Q: What surface of the target does the binder cover?

A: It covers a patch of strands and neighboring loops, including a stretch near the C-terminus, on a cupin domain-containing protein from Candidatus Hydrogenedentes. The 91-residue minibinder meets it mainly through its third helix and the loop before it. All structures and binding effects here are predicted by computation, and none is measured.

Q: The target sequence is: MDSRPYLKVNAETQDKERSICGFRQRLLKKEDGAPTSVTRLRTDNAQAHWHRHTHEYYYVLSGEGAIIIDGEEVPVKAGDCVWIRPGHLHQAVGNFEALIMGTPPFDYDDVIMEPPGA

The starting binder is: GAYRELLRYAAKRRTGPREERRMRRIVRALVERLERALMEMGEETRDFTYLFITAMKLLSALERGDPRAGRERARQIVAAVRRYPSLKRYL

Modelled complex:
Amino acid sequence: MDSRPYLKVNAETQDKERSICGFRQRLLKKEDGAPTSVTRLRTDNAQAHWHRHTHEYYYVLSGEGAIIIDGEEVPVKAGDCVWIRPGHLHQAVGNFEALIMGTPPFDYDDVIMEPPGA
Amino acid sequence: GAYRELLRYAAKRRTGPREERRMRRIVRALVERLERALMEMGEETRDFTYLFITAMKLLSALERGDPRAGRERARQIVAAVRRYPSLKRYL
Repeated sequence: MDSRPYLKVNAETQDKERSICGFRQRLLKKEDGAPTSVTRLRTDNAQAHWHRHTHEYYYVLSGEGAIIIDGEEVPVKAGDCVWIRPGHLHQAVGNFEALIMGTPPFDYDDVIMEPPGA
Repeated sequence: GAYRELLRYAAKRRTGPREERRMRRIVRALVERLERALMEMGEETRDFTYLFITAMKLLSALERGDPRAGRERARQIVAAVRRYPSLKRYL
């Protein structure tokens, strides 16, 4: 409502941050009021988790690896697009770079992990 | 550290506004420490990530004034530390 009709962000102007899935540059965030979050991610030691409400999309920019989804290894390479519906455990593995999109936007309250020793 | 405060908070059935404000300050400081640790790690563990996510959820509950959710998140952190005492080093 109080924003311009668009928001343009270049990944190179964004700080590289450590996240639960690797190193990220956040492009569009929940705080921006956008209906979808968009993040550039280099996967590194990503942790298994699932989302209660957010639909998550990976578009692979470079490299190769896999996403383990509910125990199934789904191989990925540049150009692949993967849609993960809410409620499904997933973990990126390997060394690849992707755009990660989430609708509604990524929110830590929406992220579920199994407690230690479960 | 923060563990003793979390343990006390987790055990309560009810809390008042003064206690909620104090706990919010403590948890905000905890989250800041965990964020710094996350940024400085070359390798992240599942258990650390669970603590970080749960601490973020606890802070969110305290900031929105939801003490029941806040106490539940504190109980989750306490349970994790009881299961794996080495996690206390992050608190």

How are the variants compared?

A: Each design is made from the best one so far, called the parent sequence, and ranked against it. Mutations are always in the binder and carry forward only if the design ranks higher.

Q: What do G42Y, in the loop, and Y50V, in helix 3, do together?

A: Computed binding goes down. Binder Y50 lies against target M113, E114, P115 and P116, whereas the smaller valine reaches only M113. Position 42 has no lasting target contact either way. The lost packing may matter, but neither mutation is tested alone.

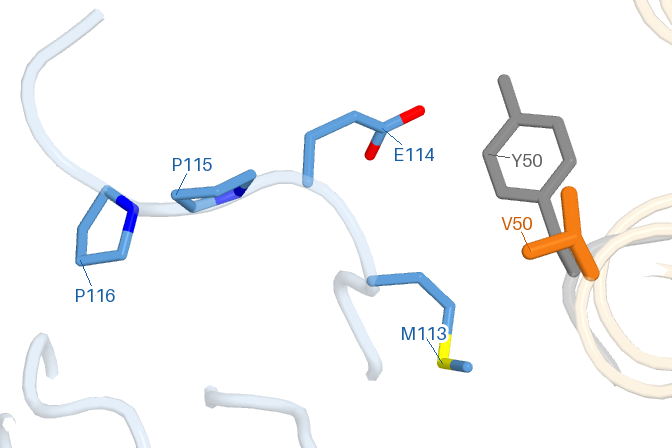
Y50V beside target M113, E114, P115 and P116, with the old side chain gray, the new one orange and target residues blue. Dashes in these pictures mark polar contacts in a single prediction; the text follows the consensus of the predictions, so the two can differ.

Q: What about K57V, further along helix 3?

A: Predicted affinity decreases sharply. The lysine rests against target Y108 and D109 and hydrogen bonds to the backbone of target V111. A valine side chain cannot make that bond, though this design yields no reliable bound structure in which to check the explanation.

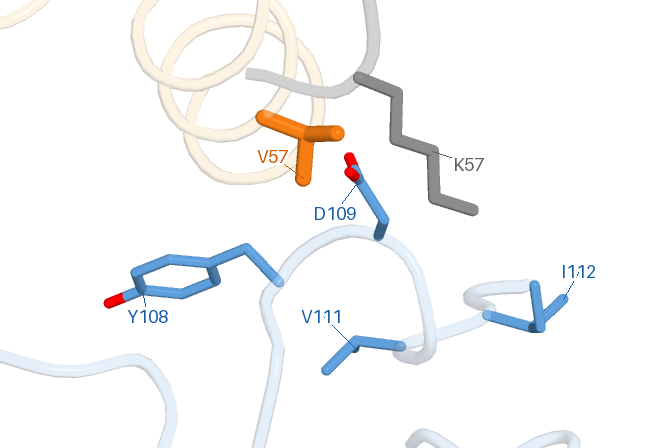
K57V with target Y108, D109, V111 and I112.

Q: How does the loop mutation E44V fare?

A: Predicted binding is improved, and V44 enters the parent sequence. The glutamate's salt bridge to target R18 disappears, but valine keeps the backbone hydrogen bond to target N45, adds one to target Q47 and packs against that glutamine. A compact, uncharged side chain may let the loop settle more closely.

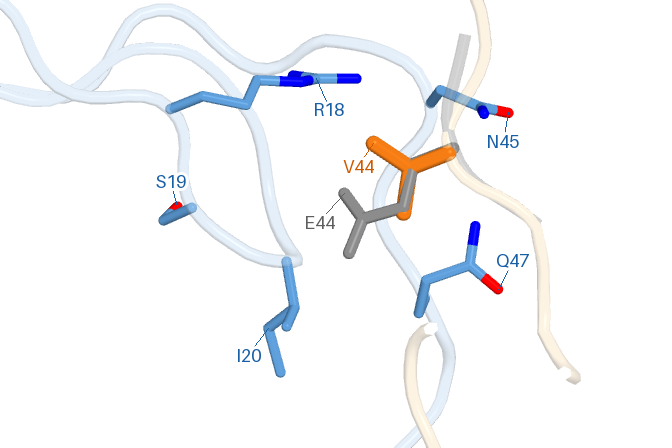
E44V among target R18, S19, I20, N45 and Q47.

Q: And K57I?

A: It is strongly disfavored by the calculation. Isoleucine still touches target Y108 and D109, but the hydrogen bond to the target V111 backbone is gone. Taken with K57V, this suggests that hydrocarbon packing cannot replace lysine's reach and charged amino group.

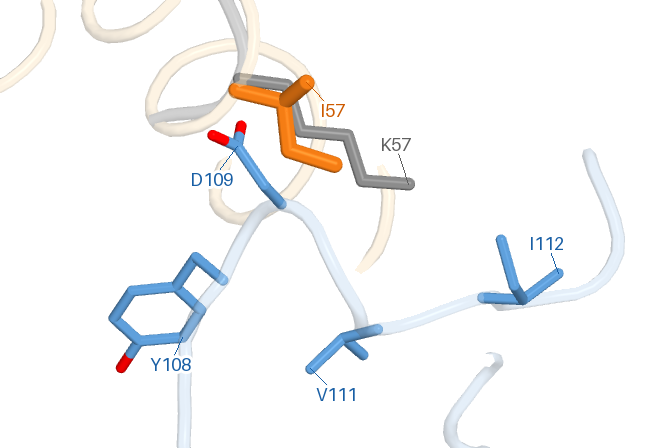
K57I beside target Y108, D109, V111 and I112.

Q: What happens with L38V, in helix 2, plus Y50R?

A: Predicted binding is essentially unchanged, so neither is kept. Binder V38 retains contact with target R18 but loses S19. Binder R50 touches only target M113, giving up E114 through P116. The tyrosine's wider contacts may therefore be dispensable, although the two mutations could offset each other.

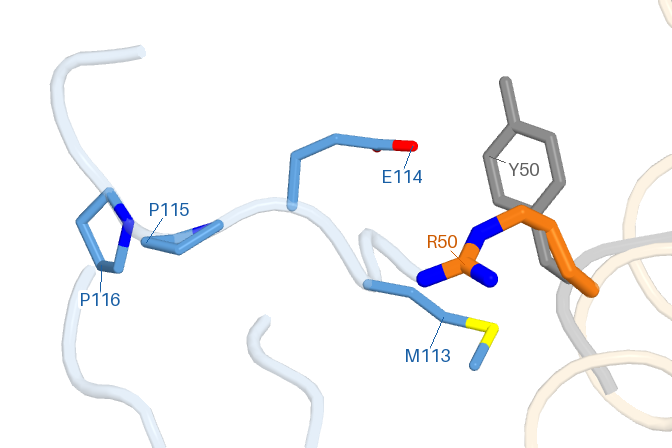
Y50R with target M113, E114, P115 and P116.

Q: What does R46K do at the start of helix 3?

A: Computed binding stays about level, and the parent sequence keeps R46. Arginine lies against target M113 and hydrogen bonds to the target E114 backbone, while lysine shows only a backbone hydrogen bond to target Q47. Their shared length and positive charge may count for more than those particular contacts.

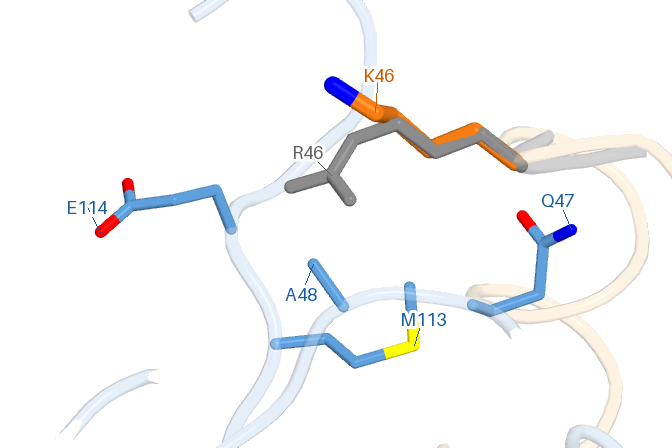
R46K near target Q47, A48, M113 and E114.

Q: Back in the loop, what about V44R?

A: The modelled interface deteriorates. Arginine forms a salt bridge with target D44 and keeps the backbone bond to target Q47, but it no longer packs there and brings its positive charge close to target R18. Repulsion may contribute, yet valine outranks residues of both charges here, which points to fit as well.

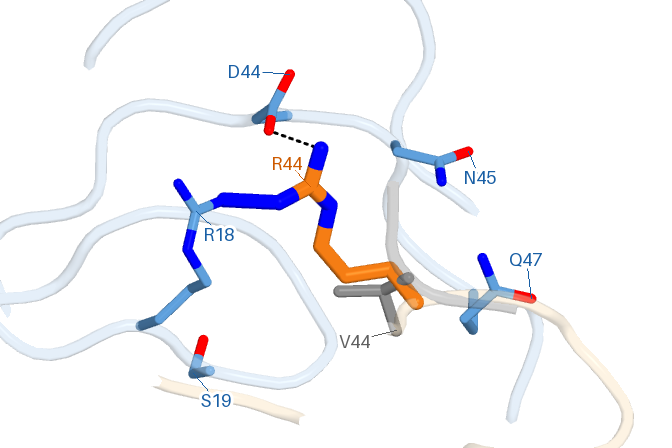
V44R among target R18, S19, D44, N45 and Q47.

Q: How does L38Q in helix 2 compare?

A: Predicted affinity increases, and Q38 is carried forward. Leucine touches target R18 and S19, and glutamine only R18. Elsewhere, binder M39 gains packing against target F23, and binder R46 bonds to the target A48 backbone. A polar amide plausibly suits the surroundings of the charged R18 better than leucine does.

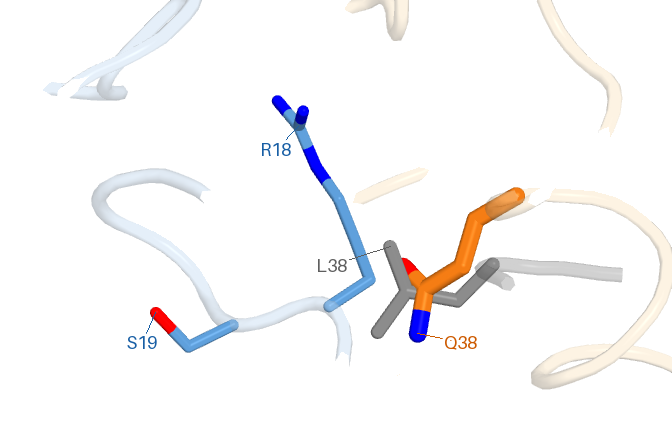
L38Q beside target R18 and S19.

Q: What comes of E43I in the loop?

A: Predicted affinity hardly moves, so E43 stays. The glutamate only grazes target N45, and isoleucine finds no consistent partner. Contacts shift elsewhere, but this position seems to contribute little directly.

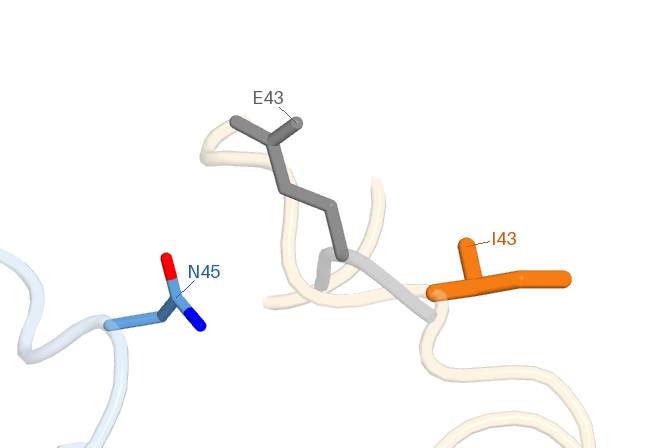
E43I near target N45.

Q: And T45D, in the same loop?

A: Predicted binding is reduced. The threonine just brushes target Q47, and aspartate makes no persistent contact, so the contacts do not explain the drop. An effect on the loop's shape is one possibility.

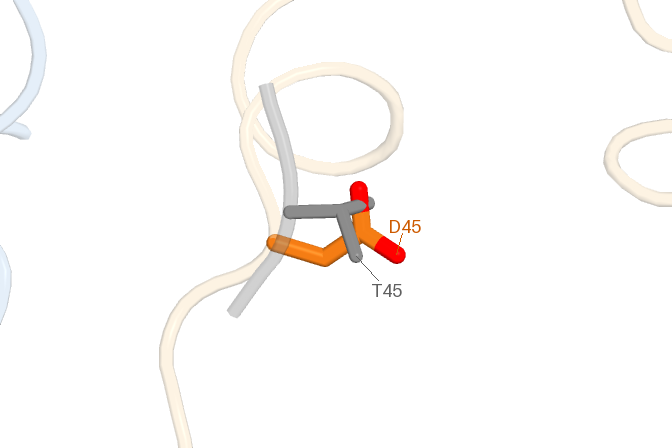
T45D, with no target residue close enough to be drawn.

Q: What is the effect of R46A?

A: Computed binding goes down steeply. In this parent sequence, arginine hydrogen bonds to the backbones of target A48 and M113 and lies against M113. Alanine has only a backbone bond to target Q47. Binder M39 and F52 also lose their packing, suggesting that a long side chain here helps seat the wider interface.

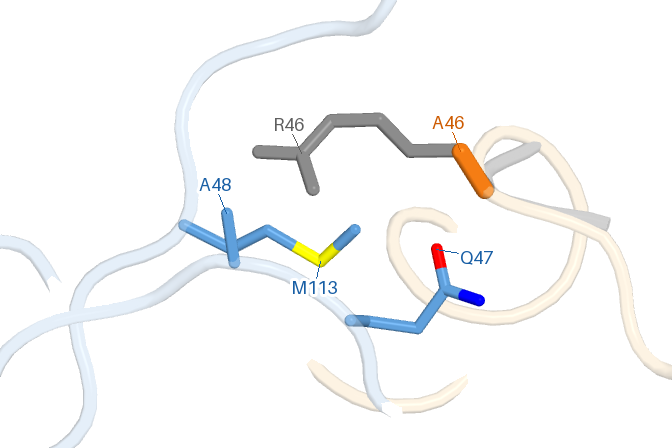
R46A with target Q47, A48 and M113.

Q: How about I53F, in the middle of helix 3?

A: The modelled interface deteriorates markedly. Phenylalanine touches target Y108 and V111, as isoleucine does, but binder M39 comes away from target R18 and F23, and binder F52 from target Y108. The larger ring may prop the two surfaces apart.

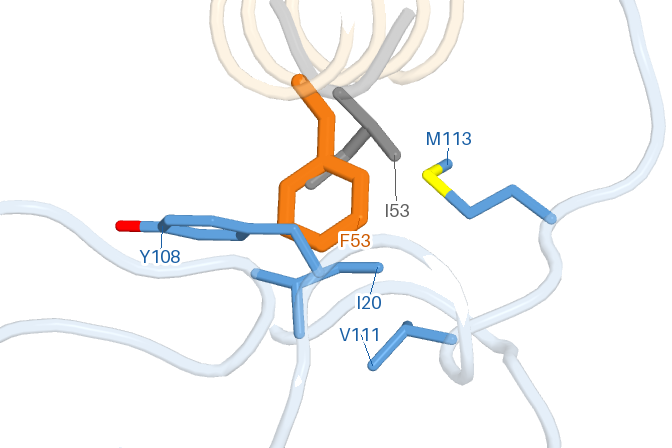
I53F among target I20, Y108, V111 and M113.

Q: What do M56N and S60N, a turn apart on helix 3, do together?

A: The pair is favored by the calculation, and both join the parent sequence. Binder N56 lies against target Y108 as methionine does, and binder N60 hydrogen bonds to target D109 as serine does. With the same partners before and after, the contacts leave the gain unexplained, and neither mutation can take sole credit.

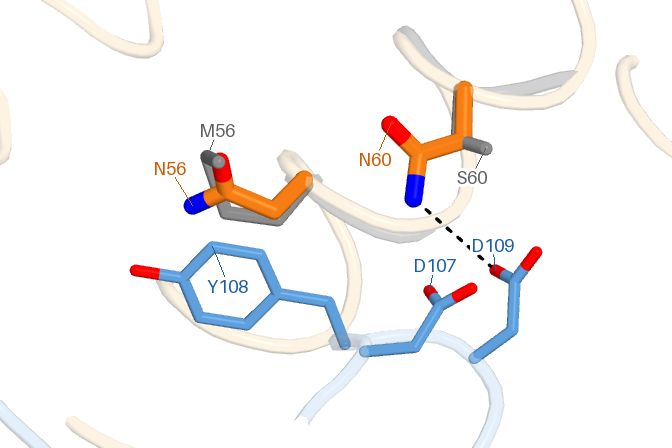
M56N and S60N beside target D107, Y108 and D109.

Q: What about M39L, in helix 2, combined with N56W?

A: Predicted affinity decreases. Binder M39 spans target E17, R18 and F23, while the shorter, branched leucine reaches only E17. Tryptophan at binder position 56 still meets target Y108. Losing methionine's flexible reach is a plausible cause, but the tryptophan's bulk could also be responsible.

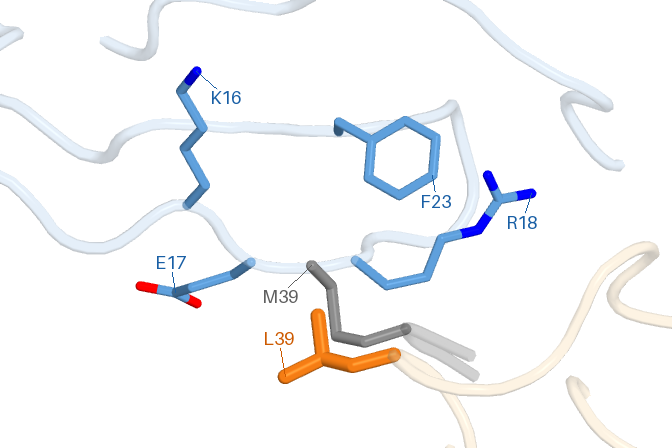
M39L with target K16, E17, R18 and F23.

Q: How does R46L fare?

A: Predicted binding is greatly reduced. Leucine preserves packing against target M113 but loses the contact with target Q47 and the hydrogen bonds to the A48 and M113 backbones. Since lysine is tolerated and alanine is not, the site appears to prefer a long, positively charged side chain, which suits exposed backbone carbonyls.

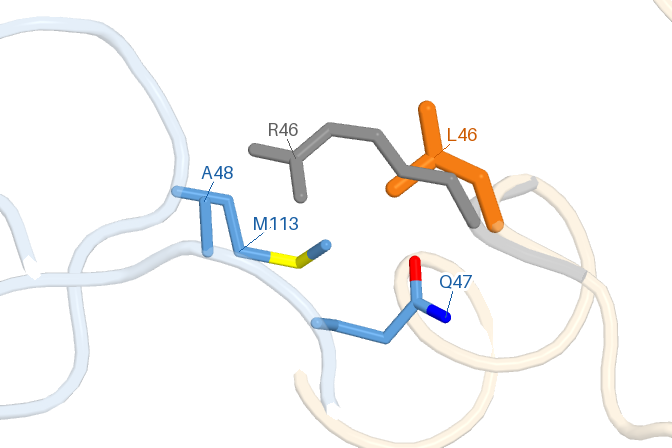
R46L near target Q47, A48 and M113.

Q: And F52Y with N60T, both on helix 3?

A: This design is heavily disfavored by the calculation. Binder Y52 keeps its packing against target Y108 and adds a hydrogen bond to it, while binder T60 loses the bond to target D109 and scarcely reaches it. That loss may outweigh the new bond, or the added hydroxyl may fit poorly; the pair cannot separate these explanations.

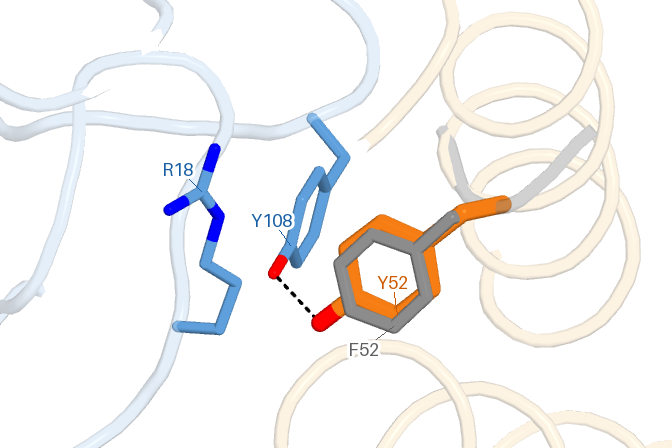
F52Y with target R18 and Y108.

Q: What does N56G do?

A: Computed binding goes down by a large margin. Asparagine rests against target Y108, whereas glycine makes only glancing contact. Removing the side chain probably leaves that ring less covered, and glycine's flexibility may also weaken the helix.

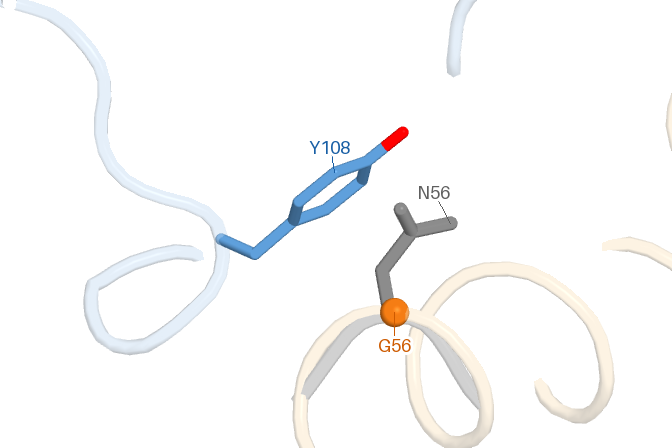
N56G beside target Y108.

Q: What happens with I53L?

A: Predicted binding is reduced. Leucine keeps the contacts with target I20, Y108 and V111 and even adds M113, while binder R46 shifts its packing from target Q47 to A48. With phenylalanine also disfavored, isoleucine's particular shape seems to matter more than touching additional residues.

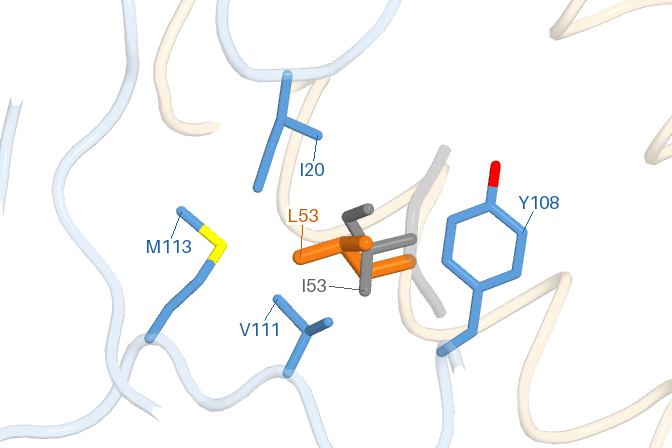
I53L among target I20, Y108, V111 and M113.

Q: Which design ranks highest overall?

A: The one carrying E44V, L38Q, M56N and S60N. Its predicted binding is greatly improved over the start, and its interface is modelled with confidence. Its sequence is: GAYRELLRYAAKRRTGPREERRMRRIVRALVERLERAQMEMGEVTRDFTYLFITANKLLNALERGDPRAGRERARQIVAAVRRYPSLKRYL

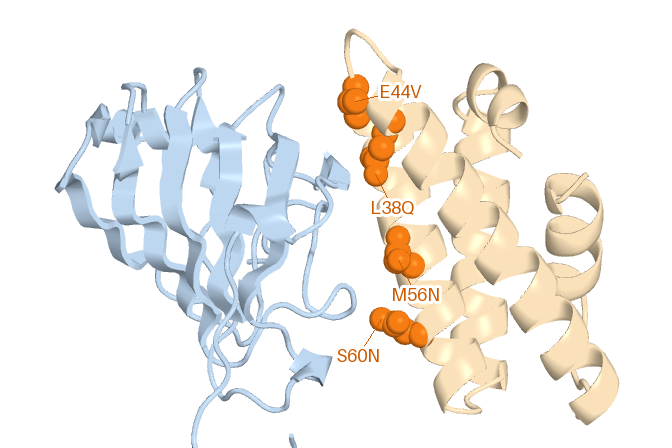
The whole final complex, with the target pale blue, the binder pale orange and side chains that differ from the start as orange spheres.

Q: So what does this target want from a binder?

A: The predictions favor a helix with a closely fitted hydrophobic center and long, positive side chains on either side. Binder I53 sits against target I20, Y108 and V111, with binder T49 and Y50 covering target M113. Flanking them, binder R46 bonds to the target backbone at A48 and M113, and binder K57 does so at V111. Lysine appears acceptable at position 46.

Binder F52 and N56 cover target Y108, while target D109 receives a hydrogen bond from binder N60 and a salt bridge from binder R64. Around target R18, the favored binder residues are a polar Q38, which bonds to its backbone in the final model, a compact, uncharged V44, and a flexible M39 that also reaches target F23.

In the binder, the predictions argue against short or purely hydrophobic replacements at 46 and 57, leucine or an aromatic ring at 53, glycine at 56, a charged residue at 44 and aspartate at 45. G42Y with Y50V, M39L with N56W, and F52Y with N60T are disfavored as pairs, with their individual effects unresolved.